# Side-chain swaps in a minibinder against RuvC

The target is crossover junction endodeoxyribonuclease RuvC.

Target sequence: MKILGVDPSLHCTGYGVVECDGAQMRLVEGGIIAPGKATHLSQRLAELQRSLAHVITALHPDVMVVEEVFARTAYPRTAIMMAHARGALMCAAALGDVPVYHYAATAVKRALIGNGSASKEQVASMVVQTLRLRRLPSPPDVTDALALAITHGRRSMAPSALQPKL

Starting binder: MRSTTGAAALLARAEAAQAEGRKVRFISLFRDGDDDLEDIDFDLTGDEAENQRQLRRLERLAKRR

Predicted starting complex, target first:
Amino acid sequence: MKILGVDPSLHCTGYGVVECDGAQMRLVEGGIIAPGKATHLSQRLAELQRSLAHVITALHPDVMVVEEVFARTAYPRTAIMMAHARGALMCAAALGDVPVYHYAATAVKRALIGNGSASKEQVASMVVQTLRLRRLPSPPDVTDALALAITHGRRSMAPSALQPKL
Amino acid sequence: MRSTTGAAALLARAEAAQAEGRKVRFISLFRDGDDDLEDIDFDLTGDEAENQRQLRRLERLAKRR
């Protein structure tokens, strides 16, 4: 099963594609998509959608995974801009016939570490270990996207724990 | 058995973006057949001359693999 994790952001969207074969997981491709700063919001959203559509067409993921959105935040403008990016990326998945799943940050930490309160550094270390990487990917948005993909891969091995599809 | 080279796949994305006049930066990380991790990028957010330099750089990287 090929799983696409996505960490939405208008300025730097992370993505990661993981191949799962039972308990074995490997990196297929990770990276970032950064629309030009001088473009308007609508143009940046279109660029995110088109760029992820090219990734989907090239790699043929079976599912896409994003982080769950919460209504409360200390940074409402940042949350709104992230939600715009998330919507454009989910649209790319839908147009490519790729079903979308979501997980809360605590669910990701629990799936990777066994502890919903794990630090970002612990999550990143487990991503490196799980995928047998020789170094930490940079920027960290790639690692966050890969963590989402790994989470779904592990949850799919225990279907009773699988989160609802969006 | 066969893998698509990361640089070749990224070059195709960059050429499509340039032909469509899109302003985007893309970084891609690949695993080759020996568990090596390679970073390849392009930045097409500049002017025409700078974007062409980015494409030529990426093309050279694709040929080395």
């Amino acid at each position: 099963m090929k799983i696409l994790g996505v960490d939405p952001s208008l300025h730097c969207t992370g993505y990661g594609v993981v191949e799962c074969d039972g308990a074995q997981m490997r990196l297929v491709e990770g990276g970032i998509i950064a629309p030009g700063k001088a473009t308007h919001l609508s143009q940046r959203l279109a660029e995110l959608q088109r760029s992820l559509a090219h990734v989907i067409t090239a790699l043929h993921p079976d599912v896409m995974v994003v982080e769950e959105v919460f209504a409360r935040t200390a940074y409402p403008r940042t949350a709104i801009m992230m939600a715009h990016a998330r919507g454009a990326l989910m649209c790319a998945a839908a147009l490519g016939d790729v079903p979308v799943y979501h997980y809360a940050a605590t669910a990701v930490k629990r799936a990777l570490i066994g502890n919903g309160s794990a630090s970002k550094e612990q999550v990143a270390s487990m991503v490196v270990q799980t995928l047998r990487l020789r170094r930490l990917p940079s920027p960290p948005d790639v690692t966050d996207a890969l963590a989402l993909a790994i989470t779904h891969g592990r949850r799919s091995m225990a279907p009773s724990a699988l989160q609802p599809k969006l | 058995m066969r893998s698509t080279t990361g640089a070749a796949a990224l070059l195709a994305r960059a050429e499509a973006a340039q032909a469509e006049g899109r302003k985007v930066r893309f970084i891609s990380l690949f695993r080759d057949g020996d568990d090596d991790l390679e970073d390849i990028d392009f930045d097409l957010t500049g002017d025409e001359a700078e974007n062409q330099r980015q494409l030529r750089r990426l093309e050279r990287l694709a040929k080395r693999r």

Every structure and outcome here is a computed prediction, with nothing measured in a lab.

## Design 1: Glu38→Gln

Glu38, on the binder's second strand, only grazes target Arg135. Swapping it for Gln leaves predicted binding about the same, so the starting binder remains the parent, the best design so far. Gln38 finds no lasting partner, which suggests that the negative charge here contributes little.

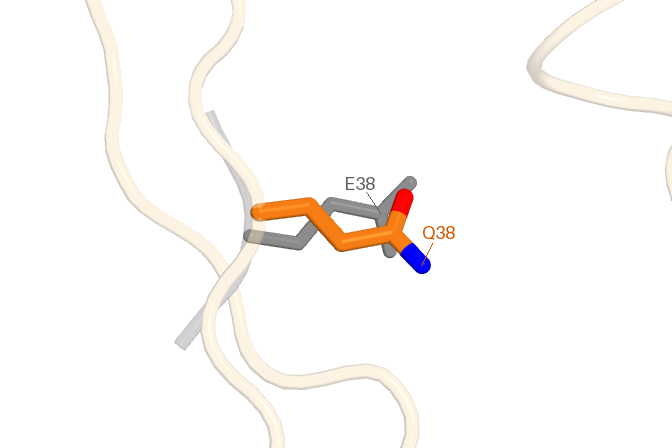
Glu38→Gln with the old binder laid onto the new pose, old side chain gray and new orange; target residues are blue in close-ups, but none is near enough to draw here. Only one of the repeated predictions is pictured each time, with dashes for its possible hydrogen bonds; a bond that most other predictions lack is treated as absent in the text.

## Design 2: Ile27→Val, Arg31→Leu, Asp35→Gly

On the binder's first strand, Ile27 pairs backbones with target Ile32 and rests against it, while Arg31 hydrogen-bonds to the backbone of target Leu131 and Arg132. Binder Asp35 brushes target Arg134. Together the swaps are predicted to improve binding, and all three enter the new parent.

Val27 keeps the old contacts, Gly35 stays peripheral, and Leu31 settles against target Leu27. Binder Asp34 and Asp36 gain contacts with target Arg134. The new hydrophobic pairing may help, as may a glycine that lets the turn adjust, but neither is tested alone.

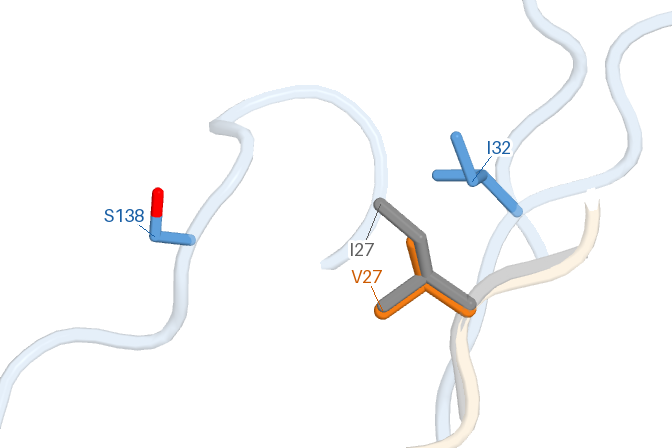
Ile27→Val, with target Ile32 and Ser138.

## Design 3: Arg13→Glu, Arg25→Lys, Ser28→Thr

From the binder's first helix, Arg13 hydrogen-bonds to target Tyr15, forms a salt bridge with Glu29 and leans on His54 and Val55. Binder Arg25 pairs backbones with target Ala34, and binder Ser28 hydrogen-bonds to target Glu29. Predicted affinity is far lower, and the parent stays.

The variant cannot be placed reliably on the target. Charge reversal at position 13, near the target's acidic Glu29, is a plausible cause, though the swaps are not separated here.

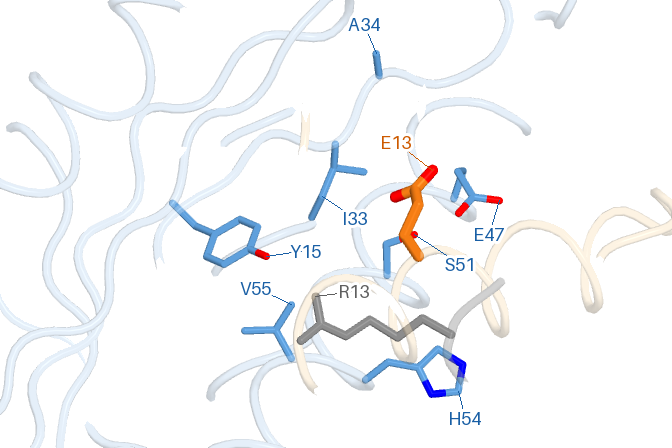
Arg13→Glu laid onto the parent's pose, with target residues including Tyr15, His54 and Val55.

## Design 4: Val27→Ile

Binder Val27 meets target Ile32 through both backbone and side chain. Restoring Ile makes no appreciable difference to predicted binding, so Val stays.

Ile27 makes the same contacts, and both β-branched residues suit a strand. The gain in design 2 therefore probably comes from position 31, position 35 or both.

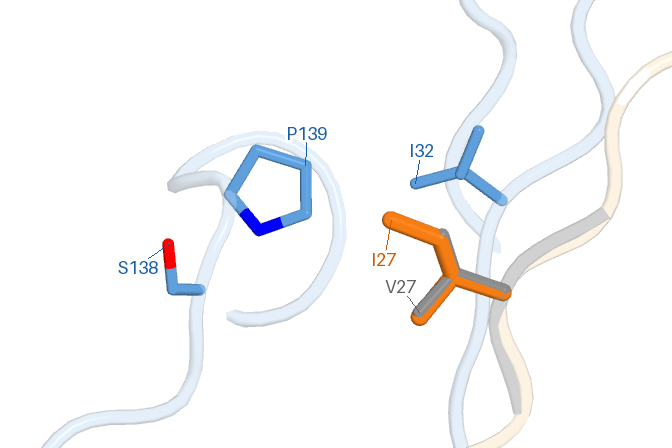
Val27→Ile, with target Ile32, Ser138 and Pro139.

## Design 5: Lys23→Arg, Arg25→Gly, Ser28→Ala

Binder Lys23 and Arg25 make backbone hydrogen bonds to target Gly36 and Ala34 respectively, and binder Ser28 bonds to target Glu29. The combination is predicted to impair binding severely and is dropped.

No dependable bound arrangement emerges. Glycine could loosen the pairing strand, and Ala28 has no hydroxyl to offer, but the loss cannot be assigned to any one swap.

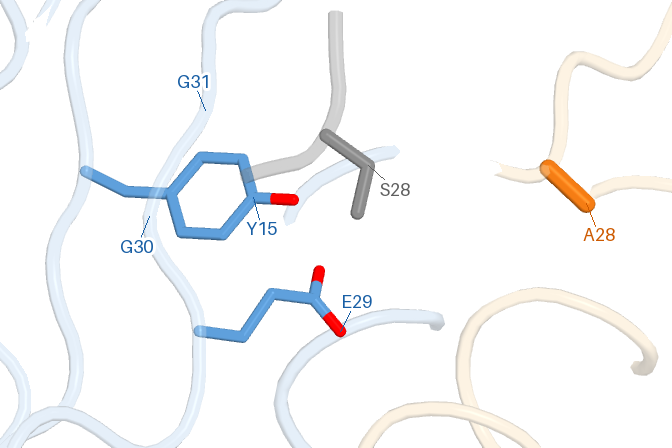
Ser28→Ala laid onto the parent's pose, with target Tyr15, Glu29, Gly30 and Gly31.

## Design 6: Arg13→Lys, Arg22→Lys, Leu29→Met

Binder Arg13 bonds to target Tyr15 and Glu29, while binder Arg22 forms a salt bridge with target Glu47 and lies against Arg50. Binder Leu29 pairs with target Gly30 and nestles against Pro137 and Val142. Predicted affinity falls sharply, so the parent is kept.

The modelled placement is too uncertain to give contacts. The swaps look conservative, yet lysine lacks arginine's flat, multiply hydrogen-bonding head, and methionine is more flexible than leucine. Any of these differences could matter.

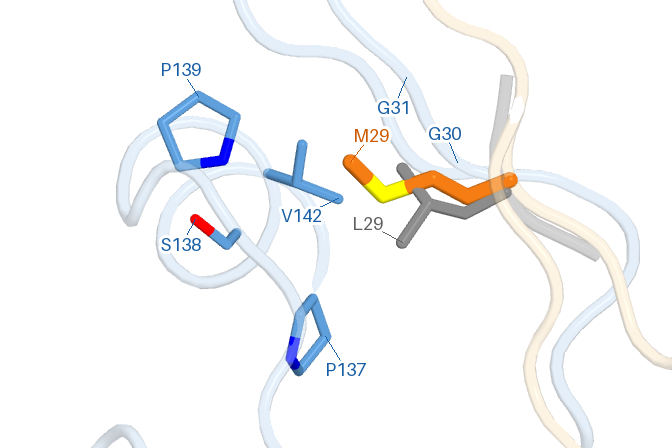
Leu29→Met, with target residues including Gly30, Pro137 and Val142.

## Design 7: Lys23→Tyr

Lys23 sits in the loop before the binder's first strand and shares a backbone hydrogen bond with target Gly36. With Tyr, predicted affinity is lower, and Lys is retained.

The backbone bond survives, and binder Ser28 even gains a hydrogen bond to target Tyr15. The contacts do not explain the decline.

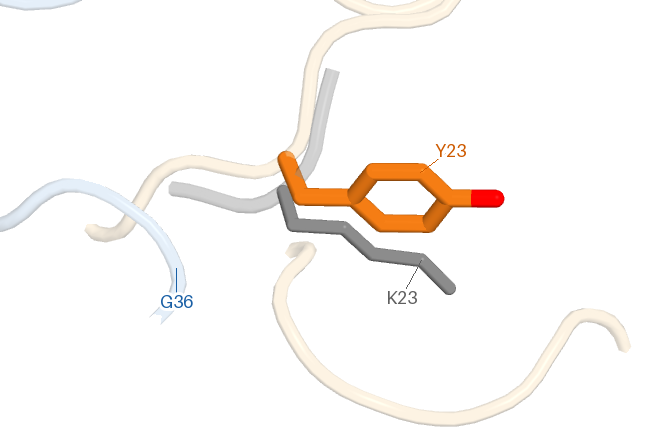
Lys23→Tyr, with target Gly36.

## Design 8: Phe26→Tyr

Phe26, on the binder's first strand, lightly touches target Ile32, Ile33, Glu47 and Ser51. Adding a hydroxyl is predicted to impair binding, and the parent stands.

Tyr26 presses against target Ile33 and Ser51 and hydrogen-bonds to the latter. Perhaps that bond fails to repay the cost of taking a hydroxyl out of water and into a partly hydrophobic site.

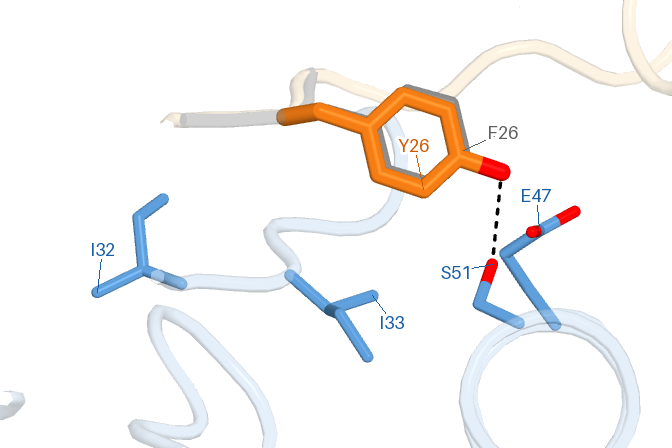
Phe26→Tyr, with target Ile32, Ile33, Glu47 and Ser51.

## Design 9: Thr5→Ile, Val24→Ile, Leu31→Met

Binder Thr5 skims target Val28, Glu29 and Leu59. Binder Val24 rests on target Glu47, and binder Leu31 on target Leu27. This design has much lower predicted affinity and is set aside.

Ile5 has no stable contact, Ile24 still meets target Glu47, and Met31 reaches target Leu133 as well as Leu27. Elsewhere, binder Arg13 loses target His54 and binder Leu29 loses target Pro137. The altered side chains may shift how the binder seats, though which is responsible is unclear.

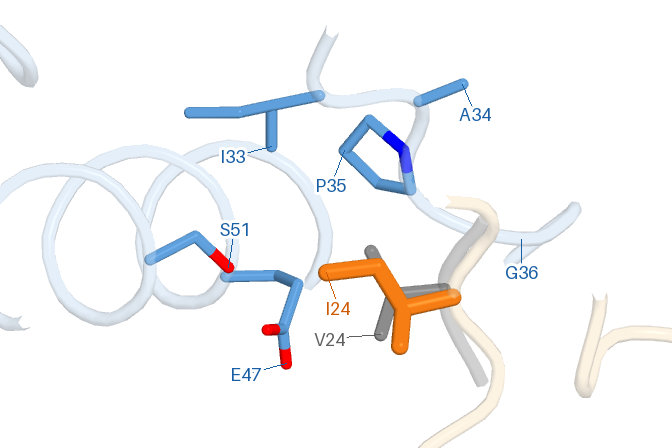
Val24→Ile, with target residues including Ile33, Pro35 and Glu47.

## Design 10: Glu20→Met

Glu20, in the binder's first helix, makes glancing contact with target Arg50. The swap is predicted to impair binding and is not kept.

Met20 touches that arginine just as lightly. Opposite charges attract without close packing, so losing the acid may remove a useful pull toward the target.

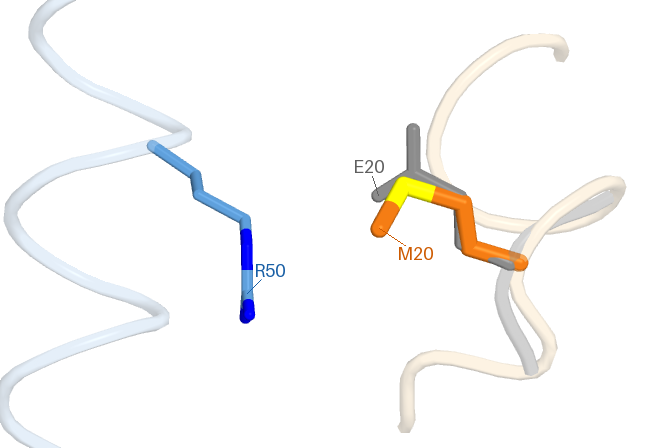
Glu20→Met, with target Arg50.

## Design 11: Arg25→Lys

Binder Arg25 holds target Ala34 through its backbone. With Lys, predicted affinity is higher, and this becomes the parent.

The backbone bond persists. Binder Phe26 now lies against target Tyr15 and Ile33, and target His54 gains a hydrogen bond from binder Arg22 while losing contact with binder Arg13. The benefit may thus be indirect, through better seating of neighbours. It also suggests that design 3 suffers from its other swaps.

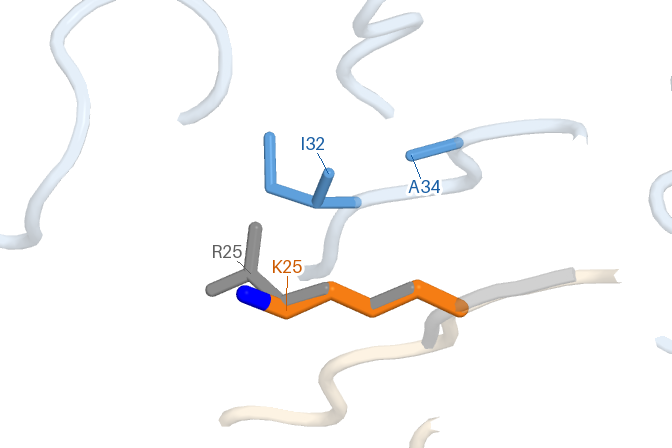
Arg25→Lys, with target Ile32 and Ala34.

## Design 12: Leu37→Glu

On the binder's second strand, Leu37 makes a backbone hydrogen bond to target Arg135 and lies against Arg135 and Pro137. Glu is predicted to impair binding greatly, so Leu stays.

Glu37 makes a backbone bond to target Arg134 instead and loses the packing, while binder Leu29 stops packing against target Gly30 and Val142. Despite the nearby positive charges, this spot seems to want a hydrophobic group against the proline ring and the arginine's carbon chain.

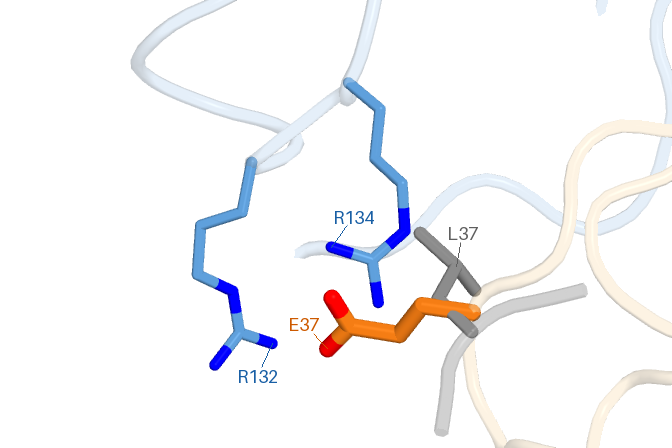
Leu37→Glu with the old binder laid onto the new pose, showing target Arg132 and Arg134.

## Design 13: Val24→Ala

Val24 begins the binder's first strand, against target Glu47. Trimming it to Ala gives far lower predicted affinity, and the parent is unchanged.

Ala24 still touches that glutamate, but the contacts that binder Arg22 and Phe26 gained in design 11 disappear. Valine's bulk and preference for strands probably help hold this stretch in place.

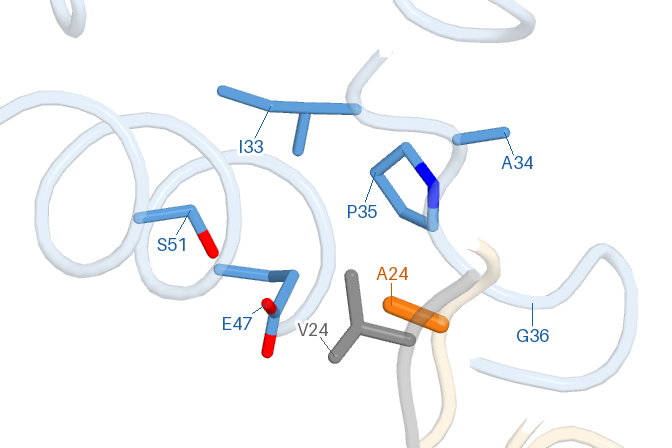
Val24→Ala, with target residues including Ile33, Pro35 and Glu47.

## Design 14: Asp34→Ser, Leu37→Val, Asp39→Glu

All three binder residues face one target loop: Asp34 has a backbone hydrogen bond to its Arg134, Leu37 covers its Arg135 and Pro137, and Asp39 forms a salt bridge with its Arg135. Predicted affinity drops, and none of the swaps is adopted.

Ser34 has no persistent partner, and Val37 and Glu39 only brush the target. A looser grip on this loop is the likely cause, with each swap's share unknown.

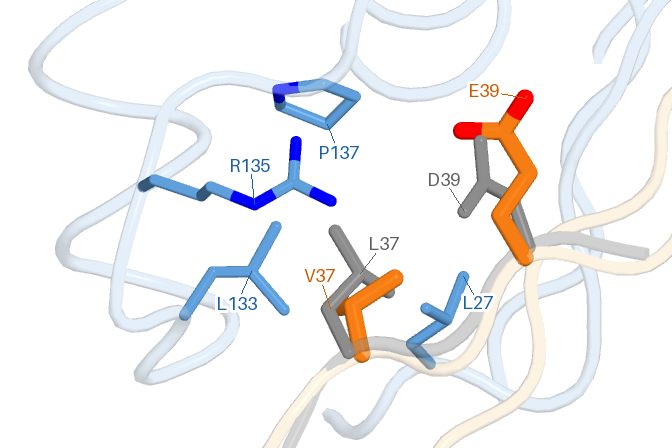
Leu37→Val and Asp39→Glu, with target Leu27, Leu133, Arg135 and Pro137.

## Design 15: Met1→Phe

Met1, at the binder's N-terminus, has no consistent contact with the target. Predicted binding is essentially unchanged with Phe, and the parent stays. Phe1 finds no partner either, as might be expected of a loose chain end.

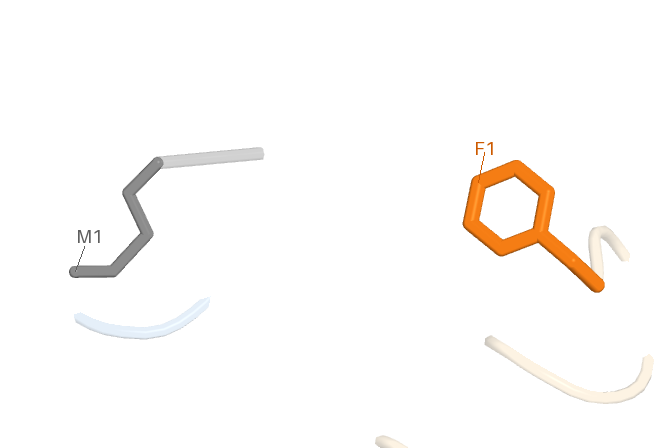
Met1→Phe with the old binder laid onto the new pose and no target residue near enough to draw.

## Design 16: Leu29→Tyr

Binder Leu29 pairs backbones with target Gly30 and sits against Gly30, Pro137 and Val142. Tyr is predicted to improve binding and is carried forward.

Tyr29 keeps those contacts, extends to target Ser138 and hydrogen-bonds to its backbone. The ring likely preserves the hydrophobic fit while the hydroxyl reaches a polar partner. Tyrosine also adds a hydrogen bond in design 8, with the opposite outcome, so the surroundings appear to decide its value.

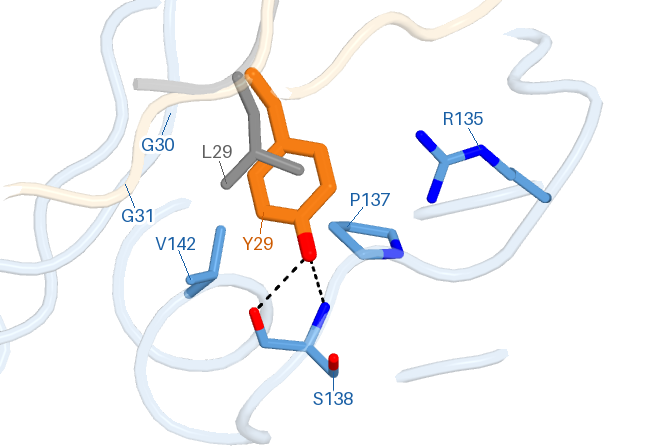
Leu29→Tyr, with target residues including Gly30, Pro137, Ser138 and Val142.

## Design 17: Arg13→Tyr

Binder Arg13 hydrogen-bonds to target Tyr15 and pairs its charge with target Glu29. Predicted affinity is much lower with Tyr, so Arg remains.

Tyr13 instead lies along the target helix at Arg50, Ser51 and His54, hydrogen-bonding to Glu47 and Ser51. Binder Ser28 loses its bond to target Tyr15, and binder Phe30 loses target Glu29. The new contacts apparently cannot replace the network around the salt bridge.

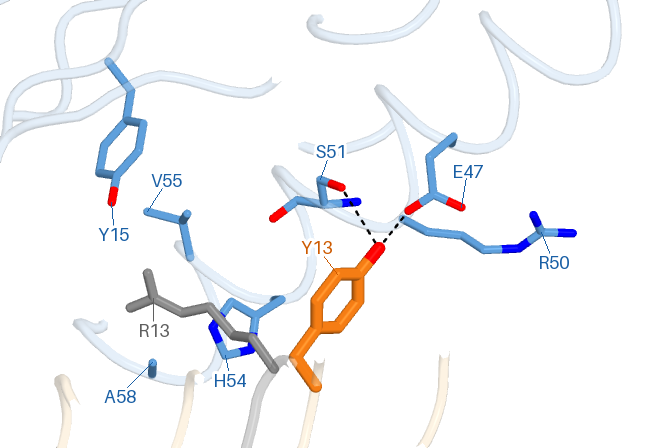
Arg13→Tyr, with target residues including Tyr15, Glu47, Arg50, Ser51 and His54.

## Design 18: Glu38→Arg

Binder Glu38 sits at the fringe of target Arg135. Reversing its charge leaves predicted affinity about level, and the parent is kept.

Arg38 is just as peripheral. Binder Ser3 gains contacts with target Lys2 and Leu59, while binder Ser28 and Phe30 lose theirs with target Tyr15 and Glu29 respectively. As in design 1, charge at position 38 seems unimportant.

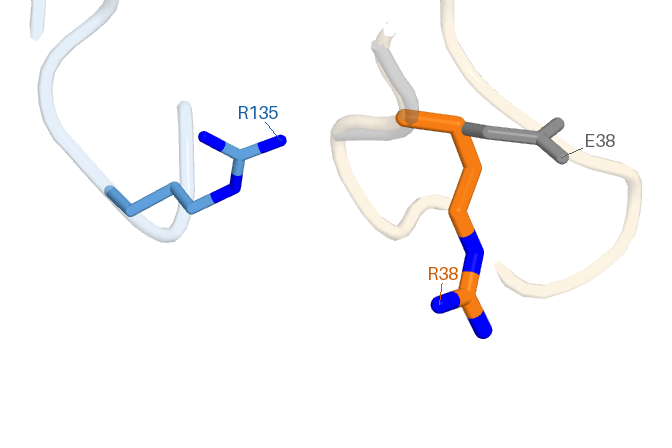
Glu38→Arg, with target Arg135.

## The final design and what RuvC wants

The best overall is design 16, carrying Arg25→Lys, Ile27→Val, Leu29→Tyr, Arg31→Leu and Asp35→Gly. Its interface is modelled with confidence, and its predicted binding is far better than the starting binder's.

Final sequence: MRSTTGAAALLARAEAAQAEGRKVKFVSYFLDGDGDLEDIDFDLTGDEAENQRQLRRLERLAKRR

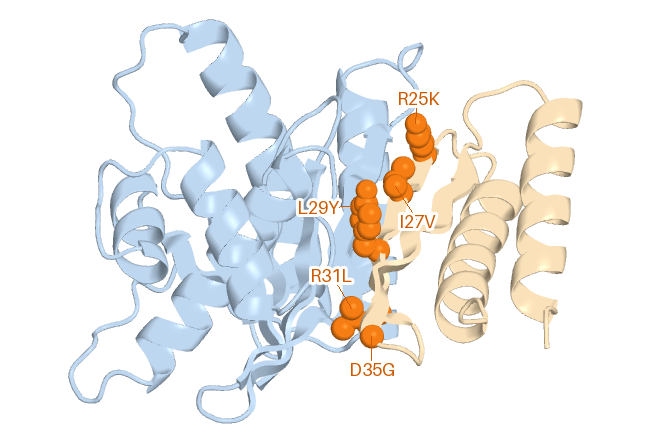
The whole final complex, target pale blue and binder pale orange, with side chains that differ from the start as orange spheres.

The predictions favor a binder that pairs its backbone with the target's, using positions 23, 25, 27 and 29 against target Gly36, Ala34, Ile32 and Gly30. Along this stretch they prefer Lys at 23 and 25, Val at 24, Phe at 26 and either Val or Ile at 27. Tyr suits position 29, beside target Pro137, Ser138 and Val142. Binder Leu31, against target Leu27, and binder Gly35 are supported only as part of a combined change.

Around the strand, the favored design keeps Arg13 for target Tyr15 and Glu29, Arg22 for target Glu47 and His54, and Glu20 near target Arg50. Binder Asp36 and Asp39 form salt bridges with target Arg134 and Arg135, with a hydrophobic Leu37 between them on the binder.

The predictions argue against replacing binder Arg13, shrinking Val24, putting an acid at 37, or placing Tyr at 23 or 26. Positions 1 and 38 tolerate the swaps tried. Overall, they favor adding contacts only where the strand pairing, hydrophobic packing and salt bridges stay intact.